# Mutating an antibody Fv against UDP-glucose 4-epimerase

Target, UDP-glucose 4-epimerase from Paraburkholderia: MSLNGTISGAAWTVIAETVPAPQGGFGCRIHVSYAPPEAQFTREFTHHSTFENETTAILEGLREGVLWVELKTRRAFHM

Starting binder, with heavy (H:) and light (L:) chains each numbered sequentially: VH: DVQLQESGPSLVKPSQTLSLTCSVTGDSVSSGQWSWIRKFPGNRLEYMGYVLSGGSLYYNPSLKSRISITRDTSKNQYYLDLNSVTTEDTATYYCANFFLDYWGQGTLVTVSA VL: DIVLTQSPATLSVTPGNSVSLSCRASQSDDGSLHWYQQKSHESPRLLIKYVTSRESGIPSRFSGSGSGTDFTLSINSVETEDFGMYFCQQRYDFRPTFGGGTKLEIK

In silico complex, binder last:
């Protein structure tokens, strides 16, 4: 079984899931759901790094996913 | 680790609502993501839907508005309601986590007059 | 939604021989392709996640391969306990689907 971690708030969920890397260590699959009442955004991707241990992979994956949520909620594209 | 167990009726009449309970141990229902799956006679699997820890829902479009998934954190359970059943809803129903690596044992529900 | 097409529907094999089971996706699932085994009267069991990653406790005679939309589960030297149903499953971007399944049976 892979290790996974979750962090969520109102209308959003970030899930990190470890995947053994072929050359050793762990990758992290990141799942982001941001679903306010009038819109829904989902994103799934693999973290750009691999890690020596599963706990670090989870924490870094969660950090990356929360950044995606923050970008969506802060309207970073507003000029 | 995580254990899931389905419970509910084994026989439901057409036009009624099928209601199932999944009891979860070894993890909190509120912090996890949880699924319902069914297996038809003839061994075809169908992913029915999920609820995420943040409360977001997904329902298979083939089930349209007939399906409802809810949680009760005080009982550490989550539920399936499937409205207006027909004999085509006869299947073995499974609860599972979102990643589908923890499964309940399955419960056969027959829809028959 | 991503449709998974498994072939063949039934595969008859003599124990000791090797087989390959095919799964084709209607569009890319970004490697979110997983394989399950289900024997009679049992719940599905995860064999391989993310195309190639074998789960703990799964015998090394099981392996996965593929990319893009074409994926394969290989079983080297099939044993009698391997007979049953095999499903591919994708869960890319929160919209999971199953393939139709391949029945592996004794010849």
């Amino acid at each position: 079984m892979s290790l996974n971690g979750t962090i969520s708030g109102a209308a959003w969920t970030v899930i990190a899931e470890t995947v053994p890397a072929p050359q050793g260590g762990f990758g992290c699959r990141i799942h982001v759901s941001y679903a306010p009442p009038e819109a829904q955004f989902t994103r799934e991707f693999t973290h750009h790094s691999t890690f020596e241990n599963e706990t670090t992979a989870i924490l870094e994956g969660l950090r990356e996913g929360v950044l995606w949520v923050e970008l969506k909620t802060r309207r970073a594209f507003h000029m | 680790d995580v254990q899931l167990q389905e419970s509910g009726p084994s026989l439901v009449k057409p036009s009624q609502t099928l209601s199932l309970t999944c009891s979860v141990t070894g993890d909190s229902v509120s912090s996890g993501q949880w699924s319902w799956i069914r297996k038809f006679p003839g061994n075809r699997l169908e992913y029915m839907g999920y609820v995420l820890s943040g409360g977001s829902l997904y329902y298979n479009p083939s089930l349209k508005s007939r399906i409802s998934i809810t949680r009760d954190t005080s009982k550490n359970q989550y539920y399936l309601d499937l409205n207006s059943v027909t004999t085509e809803d006869t299947a073995t129903y499974y609860c599972a986590n979102f990643f589908l690596d923890y499964w309940g044992q399955g419960t056969l529900v027959t829809v028959s007059a | 939604d991503i449709v998974l097409t498994q072939s063949p529907a039934t595969l008859s094999v003599t124990p000791g021989n090797s087989v390959s089971l095919s799964c084709r996706a209607s569009q890319s699932d970004d490697g979110s392709l997983h394989w399950y085994q289900q024997k009679s009267h049992e719940s599905p069991r995860l064999l391989i996640k993310y195309v190639t990653s074998r789960e703990s406790g799964i015998p090394s005679r099981f392996s996965g391969s593929g990319s893009g939309t074409d994926f394969t589960l290989s079983i080297n030297s099939v044993e009698t306990e391997d007979f049953g149903m095999y499903f591919c499953q994708q869960r890319y971007d929160f919209r999971p689907t199953f393939g139709g399944g391949t029945k592996l049976e004794i010849k």

All structures and binding effects here are computed, not measured.

## Design 1

We begin with H:S53F, H:Y102F and L:Y50L. H:Ser53 hydrogen-bonds to target Ser8, and H:Tyr102 grazes Met1. L:Tyr50 hydrogen-bonds to target Glu17 and lies against Glu17, Val19 and Arg29.

The prediction is a large regression from the starting binder, our first baseline. No reliable pose emerges, but leucine lacks both the ring and the hydroxyl of L:Tyr50, a plausible cost.

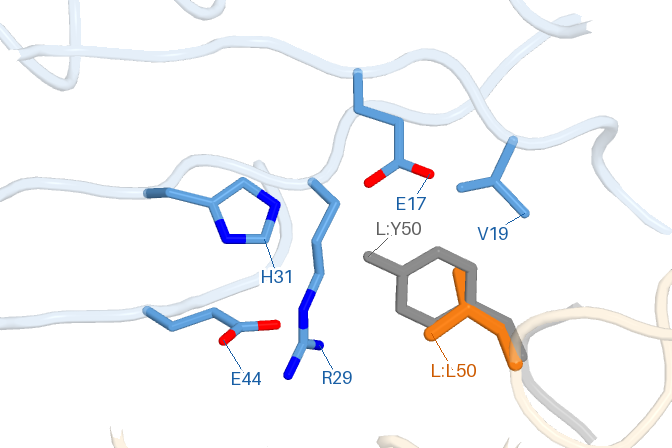
L:Y50L overlaid on the earlier pose near target Glu17, Val19 and Arg29, with the old side chain gray, the new one orange and target residues blue. Throughout, dashed lines are the polar contacts of just the one model drawn; the description keeps to bonds found in a majority of the models.

## Design 2

Next come H:S31G, L:R91G and L:F94N. H:Ser31 brushes target Thr6, L:Arg91 forms a salt bridge with Glu17, and L:Phe94 covers target His31, Val32, Ser33 and Thr42.

Predicted binding falls far below the baseline. The complex cannot be modelled with confidence, though removing a charge pair and an aromatic surface together could explain the drop.

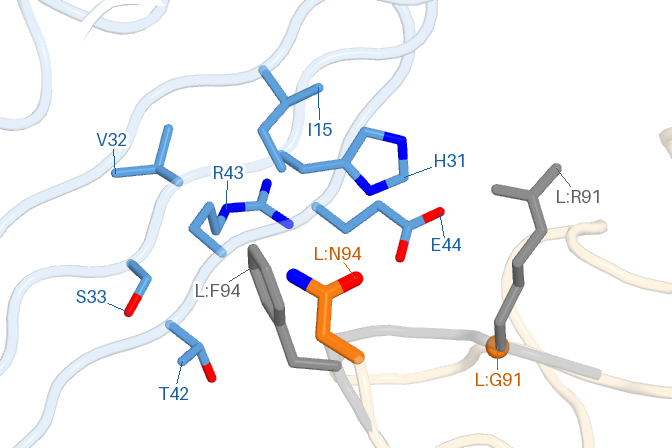
L:F94N and L:R91G on the earlier pose, near target His31, Ser33, Thr42 and Glu44.

## Design 3

This design combines H:G54W, H:F98H and L:F94Q. The H:Gly54 backbone hydrogen-bonds to target Thr13, H:Phe98 rests on Ile15, and L:Phe94 covers the target patch around Ser33.

The computed call is that binding is down. H:Trp54 spreads over target residues 10–13 and 33–35, and H:His98 hydrogen-bonds to His31, but L:Gln94 only skims Gln40 and Thr42. H:Gln33 and H:Leu52 also lose contacts, so the new interactions may come at the expense of existing ones.

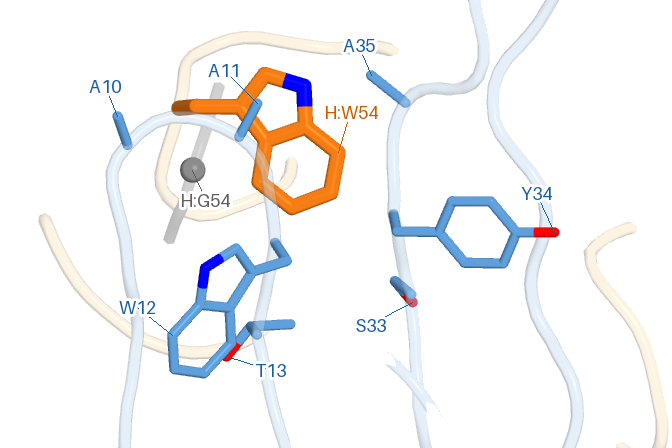
H:G54W near target Trp12, Thr13 and Tyr34, with the old binder overlaid on the new pose.

## Design 4

The mutations are H:G54L, L:D30Y and L:Y92F. H:Gly54 bonds to target Thr13, L:Asp30 pairs with target Arg29, and L:Tyr92 leans on Glu44.

Judged against the baseline, the set greatly diminishes predicted binding. There is no dependable pose, but tyrosine cannot replace the negative charge facing target Arg29, which may contribute.

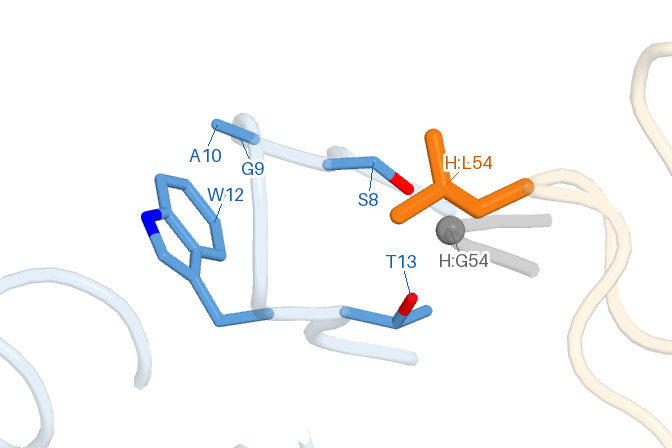
H:G54L beside target Ser8, Trp12 and Thr13.

## Design 5

Now consider H:S56N, H:Y58F and L:S53L. H:Ser56 lightly touches target Ser33 and Ala35, H:Tyr58 has no steady contact, and L:Ser53 grazes target Val19 and Pro20.

The variant is predicted to perform better and becomes the baseline. H:Asn56 hydrogen-bonds to target Thr13, Ser33 and the Ala11 backbone, and rests against Trp12. Contacts at the other two positions hardly change. The longer amide, both donor and acceptor, may suit these polar groups, although its effect is not isolated.

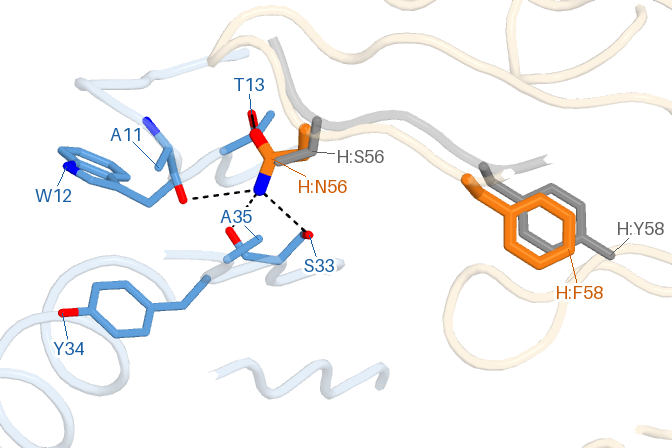
H:S56N and H:Y58F near target Ala11, Trp12, Thr13 and Ser33.

## Design 6

Here we have H:Q33T, L:Y50S and L:Y92K. H:Gln33 contacts target Ile15, L:Tyr50 spans Glu17, Val19 and Arg29, and L:Tyr92 meets Glu44.

Modelling gives a large regression from the baseline. L:Ser50 touches target Val19 and bonds to the Thr18 backbone, but leaves Glu17 and Arg29. H:Thr33 and L:Lys92 scarcely reach the target, and L:Asp93 sits near the like-charged target Glu44. Lost packing and repulsion probably both matter.

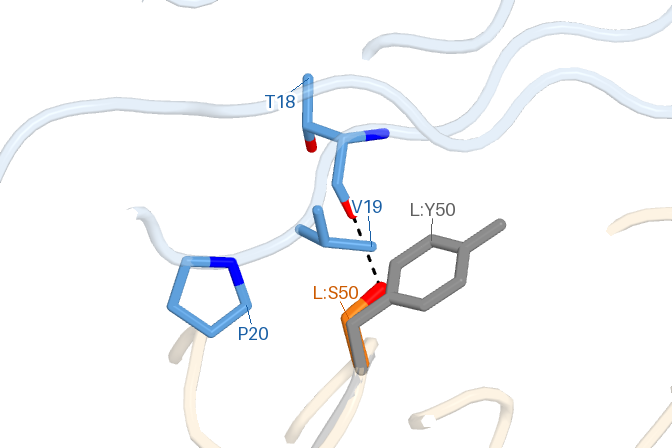
L:Y50S near target Thr18, Val19 and Pro20, with the old binder overlaid on the new pose.

## Design 7

This set is H:L52F, H:F99V and L:Y92N. H:Leu52 lies against target Thr13, H:Phe99 against Ile15, Glu17 and His31, and L:Tyr92 against Glu44.

Expected binding is sharply down from the baseline. The pose is uncertain, so we can only suspect that valine and asparagine cover too little of the surface the two rings occupied.

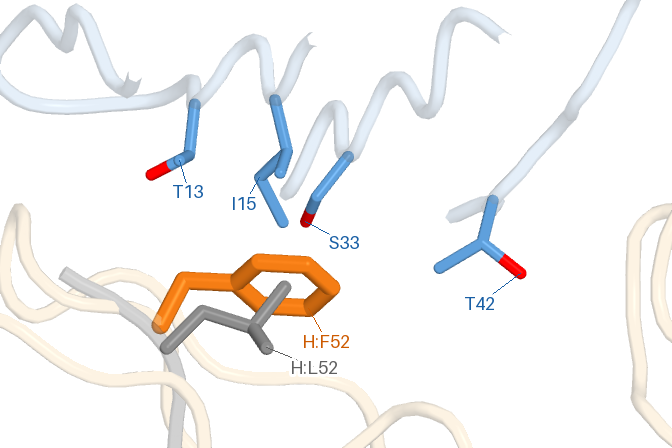
H:L52F near target Thr13, Ile15 and Ser33.

## Design 8

Take H:S53V, H:G54N and L:R91K. H:Ser53 bonds to target Ser8, the H:Gly54 backbone bonds to Ala11 and Thr13, and L:Arg91 pairs with Glu17.

The call is lower predicted binding. H:Val53 meets target Thr6, and H:Asn54 bonds to Gly9, Trp12 and Thr13, while H:Asn56 loses its hold on Ala11, Trp12 and Thr13. The two asparagines may compete. L:Lys91 keeps the charge but loses the salt bridge, perhaps through shorter reach.

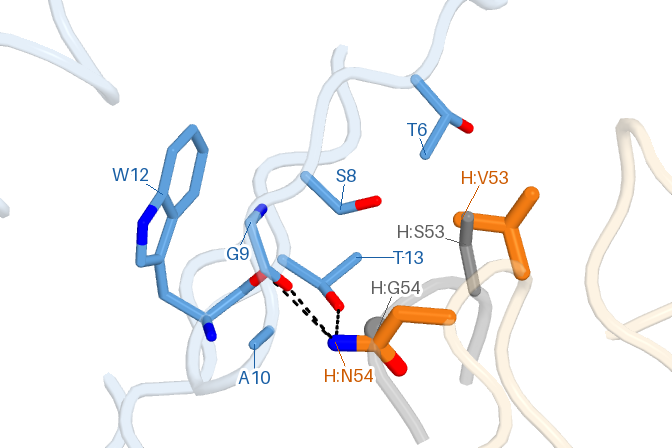
H:G54N and H:S53V near target Thr6, Ser8, Trp12 and Thr13.

## Design 9

We turn to H:F99E, L:Y50T and L:F94Y. H:Phe99 and L:Tyr50 both contact target Glu17, while L:Phe94 covers a target patch including Ile15, His31 and Thr42.

Compared with the baseline, these confer much weaker computed binding, with no trustworthy pose. A carboxylate near target Glu17 could be repelled, and threonine probably cannot match the reach of L:Tyr50.

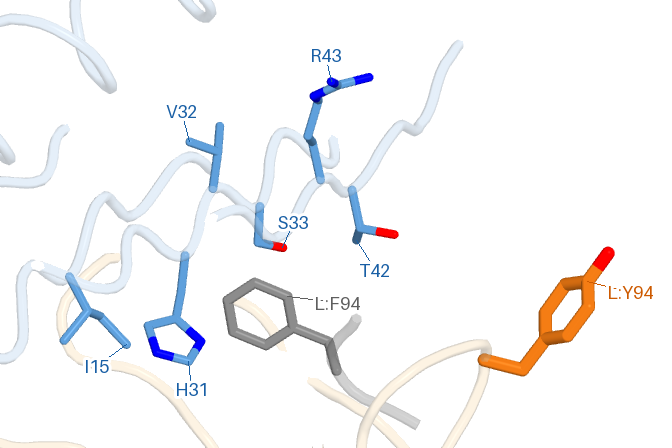
L:F94Y on the earlier pose, near target Ile15, His31 and Thr42.

## Design 10

The mutations are H:L52S, L:D29I and L:E55L. H:Leu52 rests on target Thr13, while L:Asp29 and L:Glu55 make no steady contact in the baseline.

This variant is expected to outperform the baseline, and all three mutations carry forward. H:Ser52 only grazes target Thr13, L:Ile29 brushes Arg29, and L:Leu55 has no lasting partner, which explains little. Nearby, H:Ser53 and H:Gly54 lose hydrogen bonds, while H:Asn56 settles on target Ala35 and H:Phe58 on Ser33 and Ala35. The smaller serine may let this CDR-H2 loop reseat.

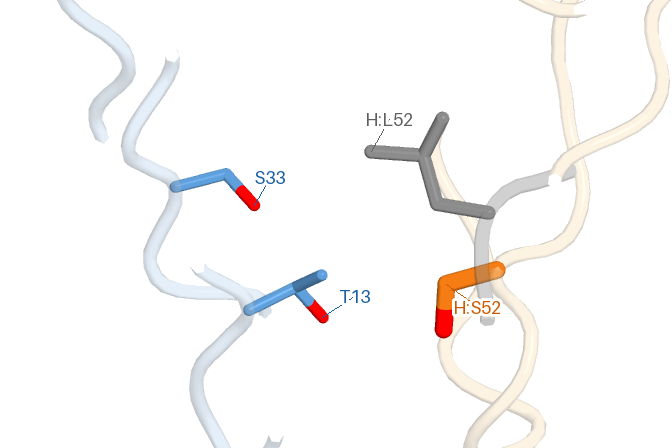
H:L52S near target Thr13 and Ser33.

## Design 11

Next are H:F99Q, L:L53M and L:D93S. H:Phe99 covers target Asn4, Ile15 and Glu17, L:Leu53 now lies against Val19 and Pro20, and L:Asp93 forms a salt bridge with Arg43.

The result is a predicted regression. L:Met53 preserves the packing, but H:Gln99 only skims the ring's former partners. L:Ser93 bonds to the target Thr42 backbone, which probably cannot offset the lost aromatic contact and charge pair.

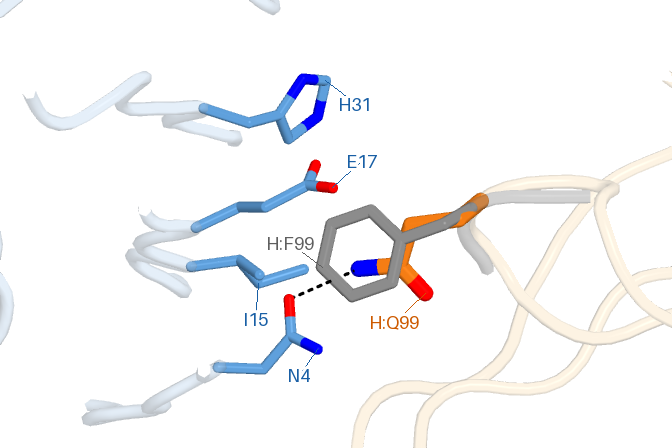
H:F99Q near target Asn4, Ile15 and Glu17.

## Design 12

This design carries H:N56Y, L:Y50M and L:R91H. H:Asn56 touches target Ala35, L:Tyr50 still bonds to Glu17, and L:Arg91 now only brushes target His31 and Glu44.

Modelled binding drops far below the baseline, and no pose is convincing. Methionine cannot reproduce the hydroxyl bond of L:Tyr50, though either other mutation could also be responsible.

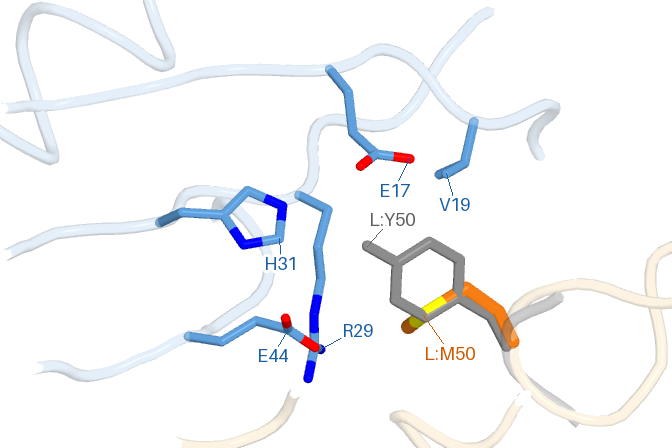
L:Y50M on the earlier pose, near target Glu17, Val19 and Arg29.

## Design 13

Consider H:Q33I, H:F58Y and L:R91H. H:Gln33 contacts target Ile15, H:Phe58 lies across Ser33, Tyr34, Ala35 and Gln40, and L:Arg91 grazes His31 and Glu44.

The computed call is a steep fall in binding. With no reliable pose, contacts cannot explain it. Tyrosine at H:58 is present in the starting binder, so we should be slow to blame its hydroxyl alone.

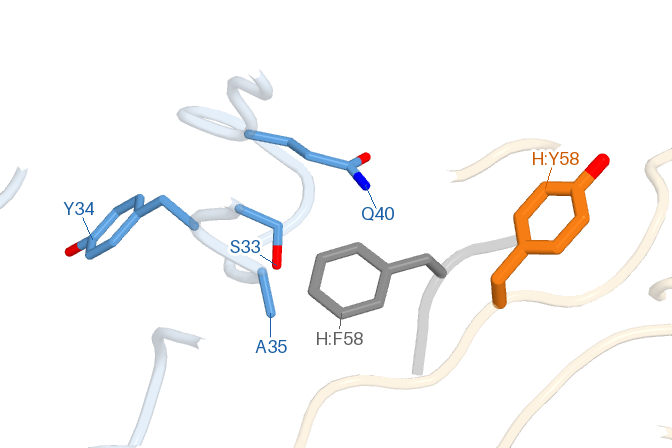
H:F58Y near target Ser33, Tyr34, Ala35 and Gln40.

## Design 14

Now come H:F98M, L:L53V and L:Y92E. H:Phe98 covers target Ile15 and His31, and L:Leu53 covers Val19 and Pro20. L:Tyr92 lies along target Arg43, hydrogen-bonding to it and to the Glu44 backbone.

Judged against the baseline, the trio confers far poorer predicted binding. The pose is unresolved, but reduced packing and a new negative charge near target Glu44 are plausible causes.

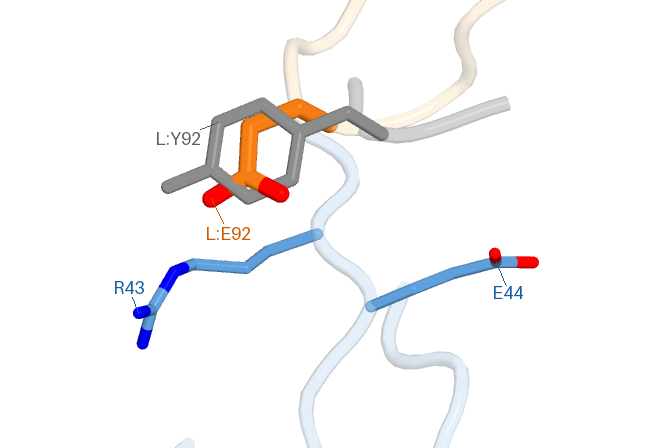
L:Y92E beside target Arg43 and Glu44.

## Design 15

The mutations are H:G54S, H:L57T and L:R95P. H:Gly54, H:Leu57 and L:Arg95 make only glancing contact with target Ser8, Gln40 and Thr42, respectively.

The variant is predicted to perform better than the baseline and replaces it. H:Ser54 skims the target around Gly9, the H:Thr57 backbone bonds to Gln40, and L:Pro95 has no steady contact. Two CDR-L3 backbone hydrogen bonds disappear, but L:Arg91 gains salt bridges to target Glu17 and Glu44. Proline may reshape that loop, though no mutation can be credited separately.

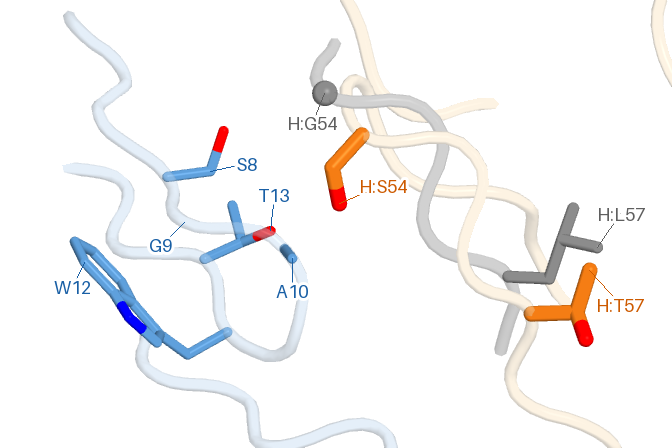
H:G54S and H:L57T, shown with target Ser8, Gly9, Trp12 and Thr13.

## What the predictions favor

Design 15 is the best overall, with predicted binding far above the start. It accumulates H:L52S, H:G54S, H:S56N, H:L57T, H:Y58F, L:D29I, L:S53L, L:E55L and L:R95P.

Its sequence: VH: DVQLQESGPSLVKPSQTLSLTCSVTGDSVSSGQWSWIRKFPGNRLEYMGYVSSSGNTFYNPSLKSRISITRDTSKNQYYLDLNSVTTEDTATYYCANFFLDYWGQGTLVTVSA VL: DIVLTQSPATLSVTPGNSVSLSCRASQSIDGSLHWYQQKSHESPRLLIKYVTLRLSGIPSRFSGSGSGTDFTLSINSVETEDFGMYFCQQRYDFPPTFGGGTKLEIK

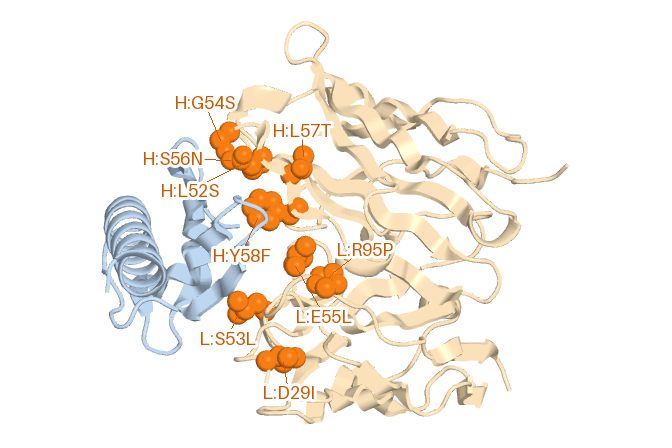
The final complex, with the target pale blue, the binder pale orange and side chains that differ from the start as orange spheres.

Because mutations come in threes, preferences at single positions remain inferences. The predictions favor aromatic rings across the target's strands: H:Phe98 and H:Phe99 over Ile15, H:Phe58 over Ser33 and Tyr34, L:Tyr92 along Arg43, and L:Phe94 on Thr42. L:Tyr50 combines packing with hydrogen bonds to target Glu17 and His31, and L:Leu53 adds nonpolar contact with Val19 and Pro20.

They also favor complementary charges, with L:Arg91 between target Glu17 and Glu44, L:Lys49 at Glu17, L:Asp30 at Arg29 and L:Asp93 at Arg43. In the heavy chain, they favor keeping H:Gln33 against target Ile15, small residues at H:52 and H:54, and hydrogen bonds from H:Asn56 and the H:Thr57 backbone.

They argue against replacing the interface rings, especially L:Tyr50, exchanging L:Arg91 even for lysine, adding bulk at H:52 or H:54, and placing new acidic side chains beside target Glu17 or Glu44.